# Substitutions in a minibinder against a Rhodovibrio phosphoesterase

The target was a calcineurin-like phosphoesterase superfamily protein from Rhodovibrio, or possibly one domain of it.

Target sequence: MPETFLIADLHFGHANILRYETTNRPFPDVATHDATLIARWNARVGPRDTVWVLGDFAWSPAAAKAALRALQGRIQLVMGDHDRRWLGGDGLGFDAVAEVHGAVKIAKDTLLTHVPAILGPKYARNIHGHTHSRAVGDGAHVCVSVEHTGLAPLTWAEVQARFQEDGRGANSAPS

Starting minibinder: MSKERGVVALHPDENGKLAVVVPKDEEGKPVAYFINIKDEDDFDRLVEAYKEIESEEDVKEITLSDGTKVKVIEPKEV

Structure prediction before any mutation:
Amino acid sequence: MPETFLIADLHFGHANILRYETTNRPFPDVATHDATLIARWNARVGPRDTVWVLGDFAWSPAAAKAALRALQGRIQLVMGDHDRRWLGGDGLGFDAVAEVHGAVKIAKDTLLTHVPAILGPKYARNIHGHTHSRAVGDGAHVCVSVEHTGLAPLTWAEVQARFQEDGRGANSAPS
Amino acid sequence: MSKERGVVALHPDENGKLAVVVPKDEEGKPVAYFINIKDEDDFDRLVEAYKEIESEEDVKEITLSDGTKVKVIEPKEV
């Protein structure tokens, strides 16, 4: 069966991210940064796999195009606040990725968003990006910004395990 | 399902309260963007409406303090 992966905040082509995230993106330049992220993605993701990108994929249309040419798998995008820099308008068409969303409900009770989201009574969990290296996790929120993932996509199962760790897995039941 | 223009998520960051809005472009394609909701009472009313949404067909319309009308809708399920 194809695998489903999640990741956020790749920031392809964003040189200034290296100034803001020096610990978790320890690269001398953006070219090395982008190449490393592509290599780590392709080490895990095959051509039949799906990757949910939870926003802030790229800084420019040129950076997005270069990354999309190199990355394996079927990309489903939940838009972040930088993605209008490359997608729509004068940038790439919406067919540059498989799907584009503002927010998504998945697995009956899980909300996929770029920013951490308020959960209504219908949702048990939120998977998000945006917060980068800031500490997150309260049993109901997991951040998949690359700063938390080792610069590579996480499988669905790996993300579910992160919920259990943050909630301290007190009941030992699968969640 | 994502053809409706409306607020699909709310972020409670104390430095800026955000609504994630999915408008239609000229071809009906979804385009998400983020709107800062500066009035705390407006944000609280959006949150209350969001918590009351029961289905994808359920649309709550809220008039903000500046007269702007916004719809609160359920995100697409995959």

Structures and outcomes alike were computed rather than measured, with each effect inferred by comparing predicted interfaces.

## The binder's sheet and its contacts with target M79 and K105

Introduced into the starting design, K17Y, A32P and I35K produced a large predicted loss in binding. Binder A32 had rested against target M79, while K17 and I35 had no consistent contact with the target. The candidate could not be placed reliably, so there were no new contacts to inspect. Any of the substitutions might have disturbed the binder's sheet.

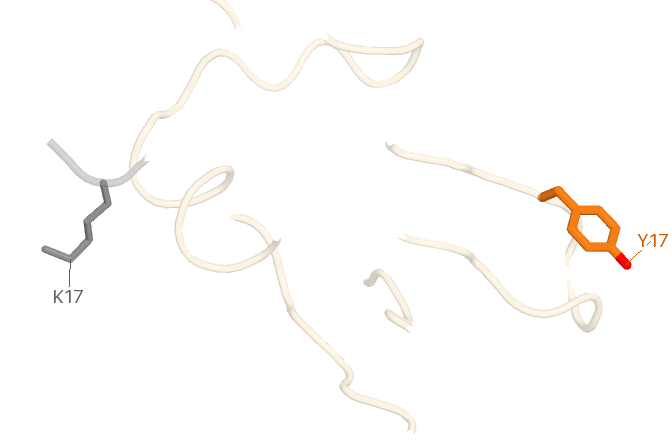
K17Y overlaid on the earlier pose, with no target residue near enough to draw; close-ups show old side chains in gray, new ones in orange and target residues in blue. Only one of the repeated predictions is pictured each time, with dashes for its possible hydrogen bonds; the text follows the consensus of the predictions, so the two can differ.

A32G, Y50F and E74K on the target: probable severe impairment. Again no trustworthy pose emerged. Binder E74 had formed salt bridges with target K105 and K122 and a hydrogen bond with Y123, so a lysine there would plausibly turn attraction into repulsion. But the candidate also removed the methyl of A32 and the hydroxyl of Y50, a helix residue grazing the target, so the charge reversal was only a suspect.

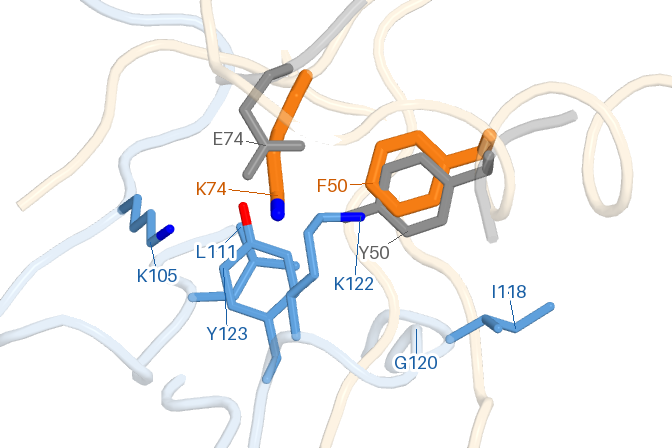
Y50F and E74K overlaid on the earlier pose, with target K105, I118, K122 and Y123.

## The strands along target V115 to I118

The L10M variant was a drop, predicted to bind worse. In the first strand, binder L10 had made a backbone-to-backbone hydrogen bond with target I118. Methionine lost it and only brushed target P116, A117 and I118, and a new backbone hydrogen bond from binder Y50 to target K122 did not compensate. Side chains can influence backbone pairing, and leucine probably held this strand in a better position.

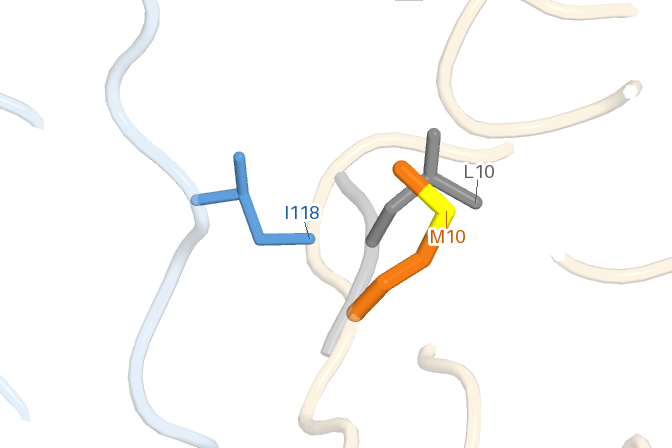
L10M beside target I118.

Introduced into the running best, still the starting design, V20S produced a large loss in computed binding. Binder V20, in the second strand, had only skimmed target G102 and V115, yet the serine candidate had no dependable pose. So little contact hardly explained the result. Valine favors strands and packs well in a core, so its main job may have been to support the binder's fold.

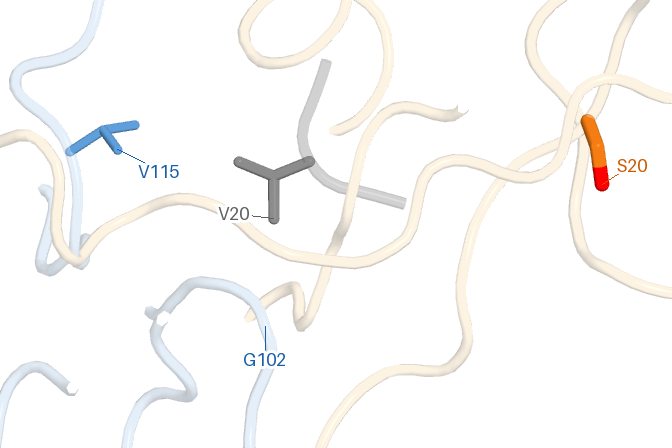
V20S overlaid on the earlier pose, near target G102 and V115.

F34N on the target: probable heavy impairment. From the third strand, binder F34 had lain against target M79, G80, D81, H114 and V115. With asparagine, the complex could no longer be modelled with confidence. A small polar amide would cover much less of this patch than a flat ring, and would be costly to bury without hydrogen-bond partners.

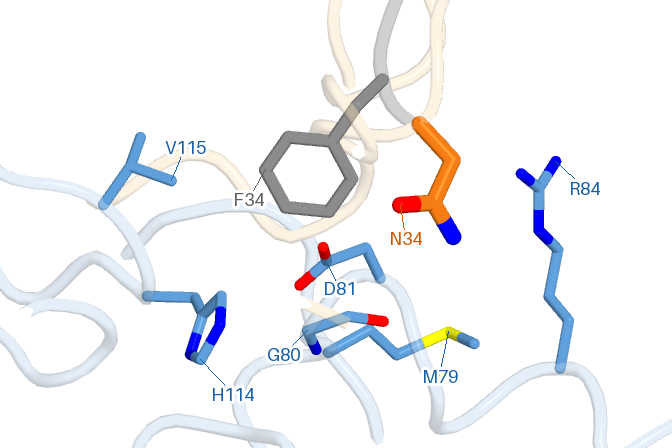
F34N overlaid on the earlier pose, with target M79, G80, D81, H114 and V115.

The V8D, F34Q and K76D variant was a drop, expected to bind far worse. Binder V8 had touched target A103, and K76 in the tail had leaned on target H101 while pairing its backbone with K105. No reliable pose remained. Replacing F34 with another amide echoed the previous candidate, but either aspartate could also have hurt, since charge is expensive to bury and aspartate is a poor strand former.

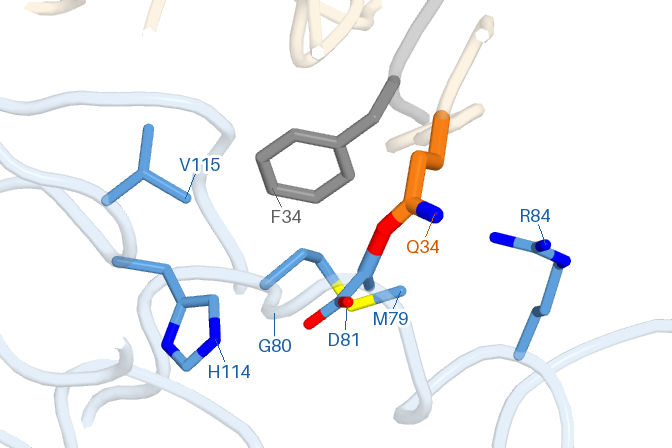
F34Q with target M79, G80, D81, R84, H114 and V115.

Introduced into the running best, L10F produced a predicted loss in binding. The ring packed against target I118, but the backbone hydrogen bond to that residue disappeared, as did the one from binder H11 to the backbone of target P116. Both replacements for L10 had now cost the I118 bond, suggesting that backbone alignment mattered more here than added hydrophobic surface.

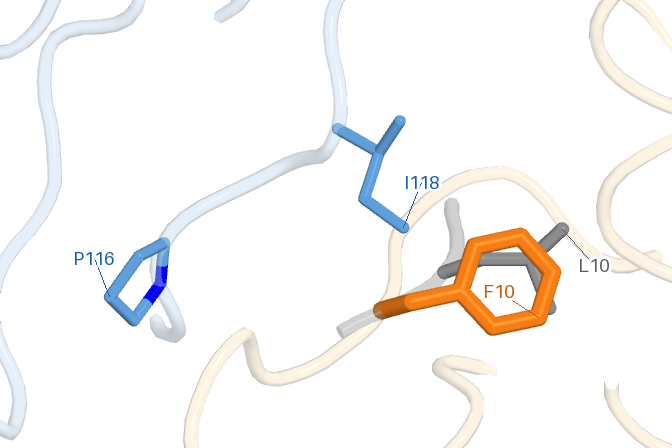
L10F next to target P116 and I118.

## The C-terminal tail, second strand and helix

E77A on the target: probable impairment. In the binder's tail, alanine still touched target K105 as glutamate had, and binder Y50 gained a hydrogen bond to the backbone of target I118. The contacts therefore did not explain the loss. One possibility is that a negative charge near target K105 and K108 helped even without a defined salt bridge.

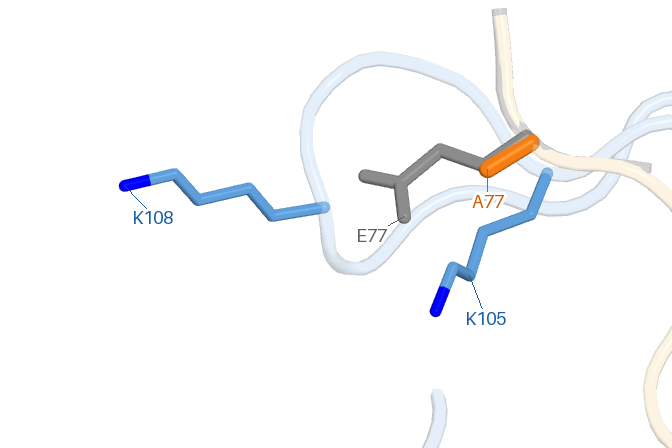
E77A near target K105 and K108.

The P23V variant was a keeper, predicted to bind better, and became the running best. Neither proline nor valine at this second-strand position made steady contact with the target, but binder V31 newly packed against target R84. The benefit was probably indirect: valine restores a backbone NH and suits a strand, which may have settled the neighboring part of the sheet.

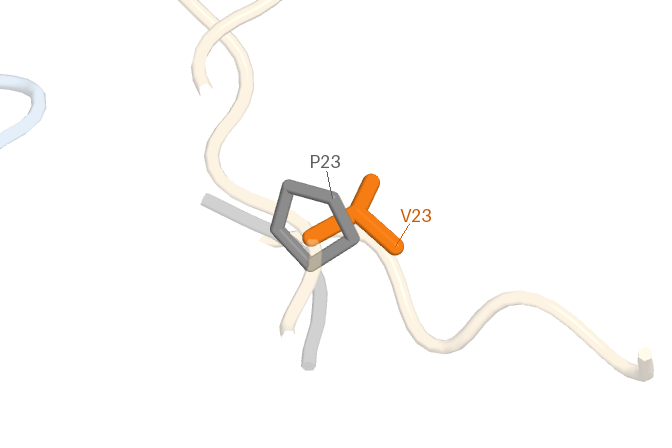
P23V, with no target residue close enough to be drawn.

Introduced into the running best, P12K, K51Y and V78F produced a predicted gain in binding, and all were carried forward with P23V. On the binder's helix, Y51 kept the lysine's contacts with target G120 and P121 and also reached I118. At the C-terminus, F78 kept the valine's packing on target W52, V104 and I106 and its backbone pairing with K105, adding contact with H101 and a backbone hydrogen bond with A107.

Binder V8 and V20 also settled against target G102. In exchange, K12 only grazed target I118 where proline had packed, binder V47 loosened from that same residue, and binder K76 left target H101. Broader aromatic coverage of nonpolar surface was a plausible reason for the gain, but this candidate could not assign the credit.

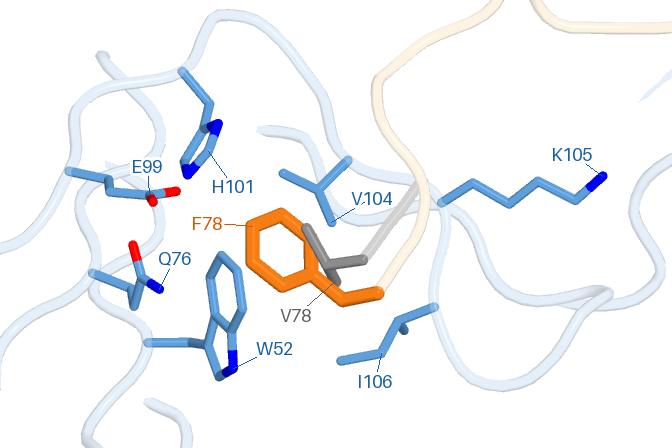
V78F among target W52, H101, V104, K105 and I106.

## The patches around target M79 and W52

A32P on the target: probable wash, so alanine stayed. Proline kept the contact with target M79 and extended to V100, H101 and G102. Meanwhile binder K29, Y33 and F34 lost their contacts with target F94, R84 and M79, respectively, so gains and losses seemed to cancel. This also made A32P a less likely sole cause of the first candidate's loss, although the surrounding sequence had since changed.

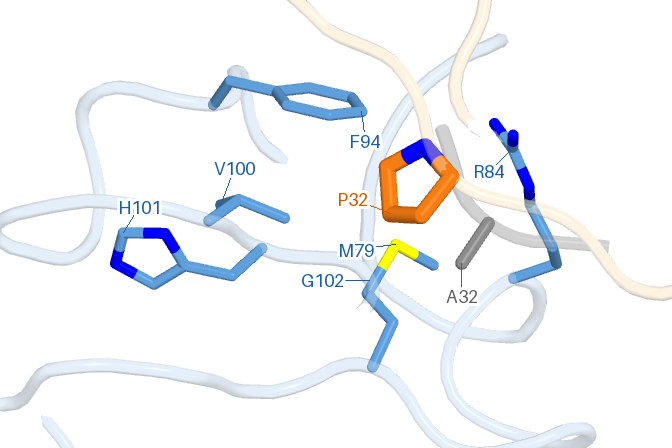
A32P with target M79, V100, H101 and G102.

The V47N, E77K and F78I variant was a drop, with weaker predicted binding. Binder N47 skimmed target I118 much as valine had, while K77 nearly lost contact with target K105, perhaps through repulsion. I78 held on to target W52, V104 and I106 but gave up H101 and the bond with A107. Binder K76 regained target H101, but the packing of binder V8 and V20 on target G102, and of binder Y50 on target K122, was lost. No single substitution could be blamed.

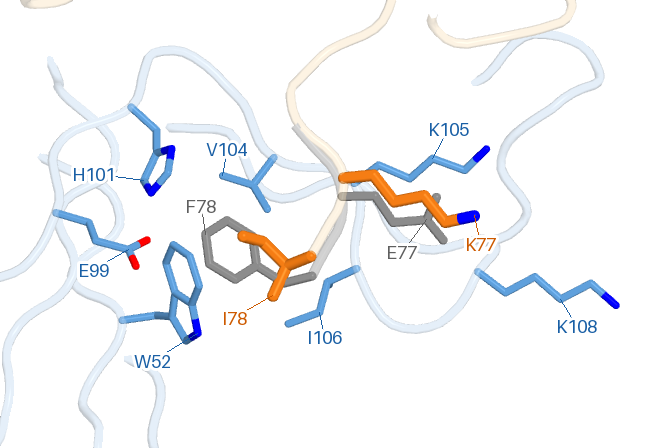
F78I and E77K with target W52, H101, V104, K105, I106 and K108.

Introduced into the running best, F34Y produced no net change in predicted binding and was not kept. Tyrosine still covered target G80, D81 and V115 and made a hydrogen bond to the backbone of M79. It no longer packed on target M79 or H114, and binder Y50 slipped off target K122. The site apparently accepted a polar group when the ring was retained, though the new bond brought no overall advantage.

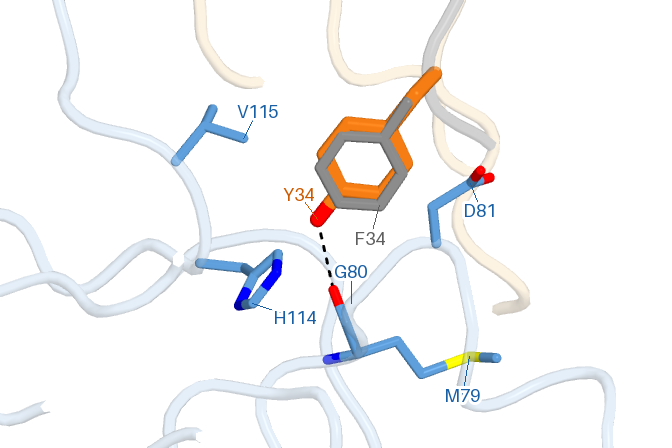
F34Y against target M79, G80, D81, H114 and V115.

A32V, F43R and E77H on the target: probable impairment. Binder F43, on the helix, had packed against target I118, whereas arginine found no lasting contact, as might be expected of a charged group offered a greasy partner. H77 still touched target K105 but lacked the negative charge, and V32 added target G102 to M79. Binder L10 and K12 closed in on target I118, while binder V20, V31 and F34 lost target G102, F94 and M79, respectively. Each substitution could have contributed.

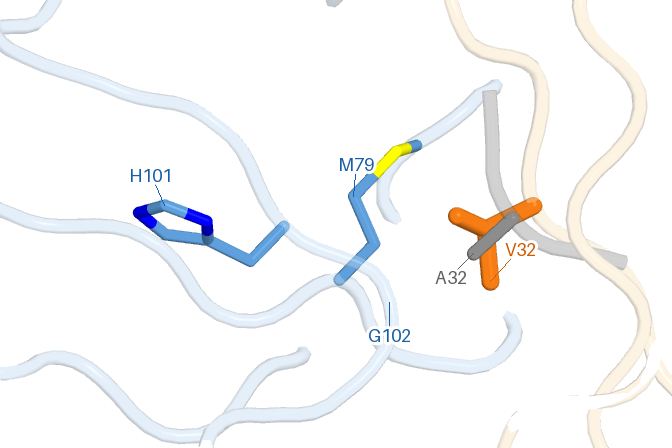
A32V beside target M79, H101 and G102.

The F78V variant showed no predicted gain or loss, so phenylalanine stayed. Valine preserved the packing on target W52, V104 and I106 and the backbone pairing with K105. It gave up target H101 and A107, and binder V8, V20 and Y50 lost the same contacts as in the F78I candidate, at no evident cost. This reversion suggested that the earlier gain owed more to K51Y or P12K, and the later loss more to V47N or E77K, than either did to position 78.

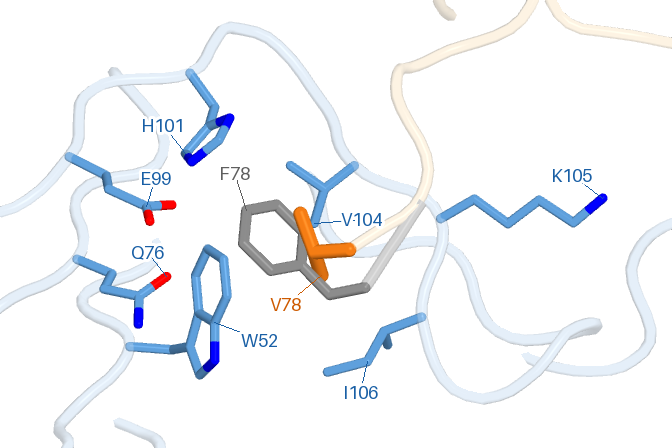
F78V among target W52, H101, V104, K105 and I106.

Introduced into the running best, A32Y produced a large loss in modelled binding. Tyrosine reached target M79, V100, H101 and G102, the same residues as the tolerated proline. However, binder F34 lost target M79, binder Y50 lost target K122, and binder F78 lost its backbone bond with target A107. Other candidates had shed such contacts harmlessly, so they were an incomplete explanation. The bulky ring probably crowded a space suited to a compact residue.

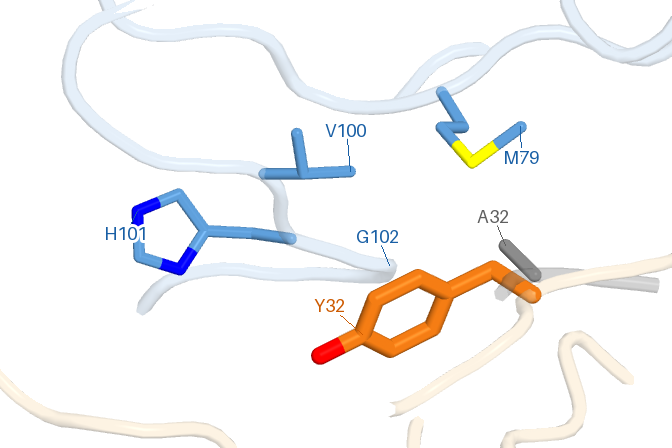
A32Y with target M79, V100, H101 and G102.

F34G on the target: probable impairment. Glycine kept none of the ring's contacts and binder Y33 came away from target R84, although binder L18 picked up target V115. The loss was milder than with asparagine, perhaps because glycine buried no polar side chain, or because the running best now had more support elsewhere. Only tyrosine had matched phenylalanine, which pointed to the ring as the useful feature.

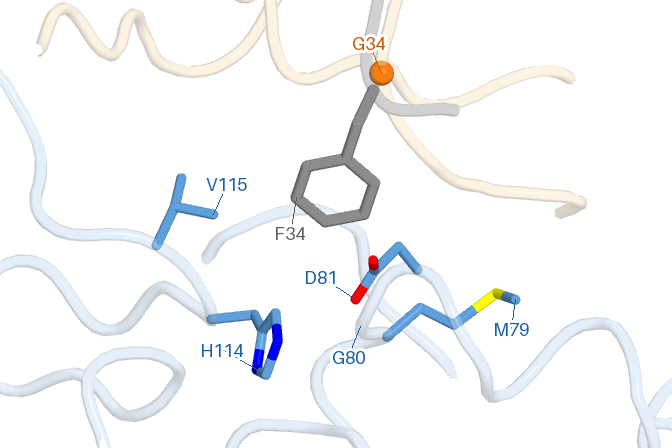
F34G facing target M79, G80, D81, H114 and V115.

## The whole interface

The best design carried P12K, P23V, K51Y and V78F. It had a confidently modelled interface and was predicted to bind far better than the starting design.

Final sequence: MSKERGVVALHKDENGKLAVVVVKDEEGKPVAYFINIKDEDDFDRLVEAYYEIESEEDVKEITLSDGTKVKVIEPKEF

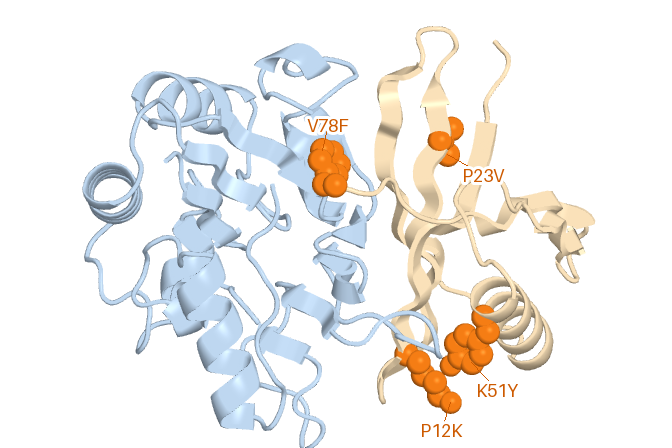
The final complex, with the target in pale blue, the binder in pale orange and side chains that differ from the start as orange spheres.

On the binder's sheet, the predictions favored an aromatic ring at 34, phenylalanine or tyrosine, over the target patch from M79 to V115, with a compact residue at 32. They favored leucine at 10, where backbone pairing with target I118 survived, and valines at 20 and 23, probably for the sake of the fold. Around target I118 and P121, the favored helix presented the rings of F43 and Y51, although neither was tested alone.

In the tail, the predictions favored backbone pairing with target K105 and a hydrophobic residue at 78 against target W52, V104 and I106, with valine serving about as well as phenylalanine. They also favored glutamate at 77 and, less certainly, at 74, both near target lysines. The changes they argued against were removing the ring at 34, adding a bulky ring at 32, making 20 polar, disturbing the backbone at 10 and taking those negative charges off the tail.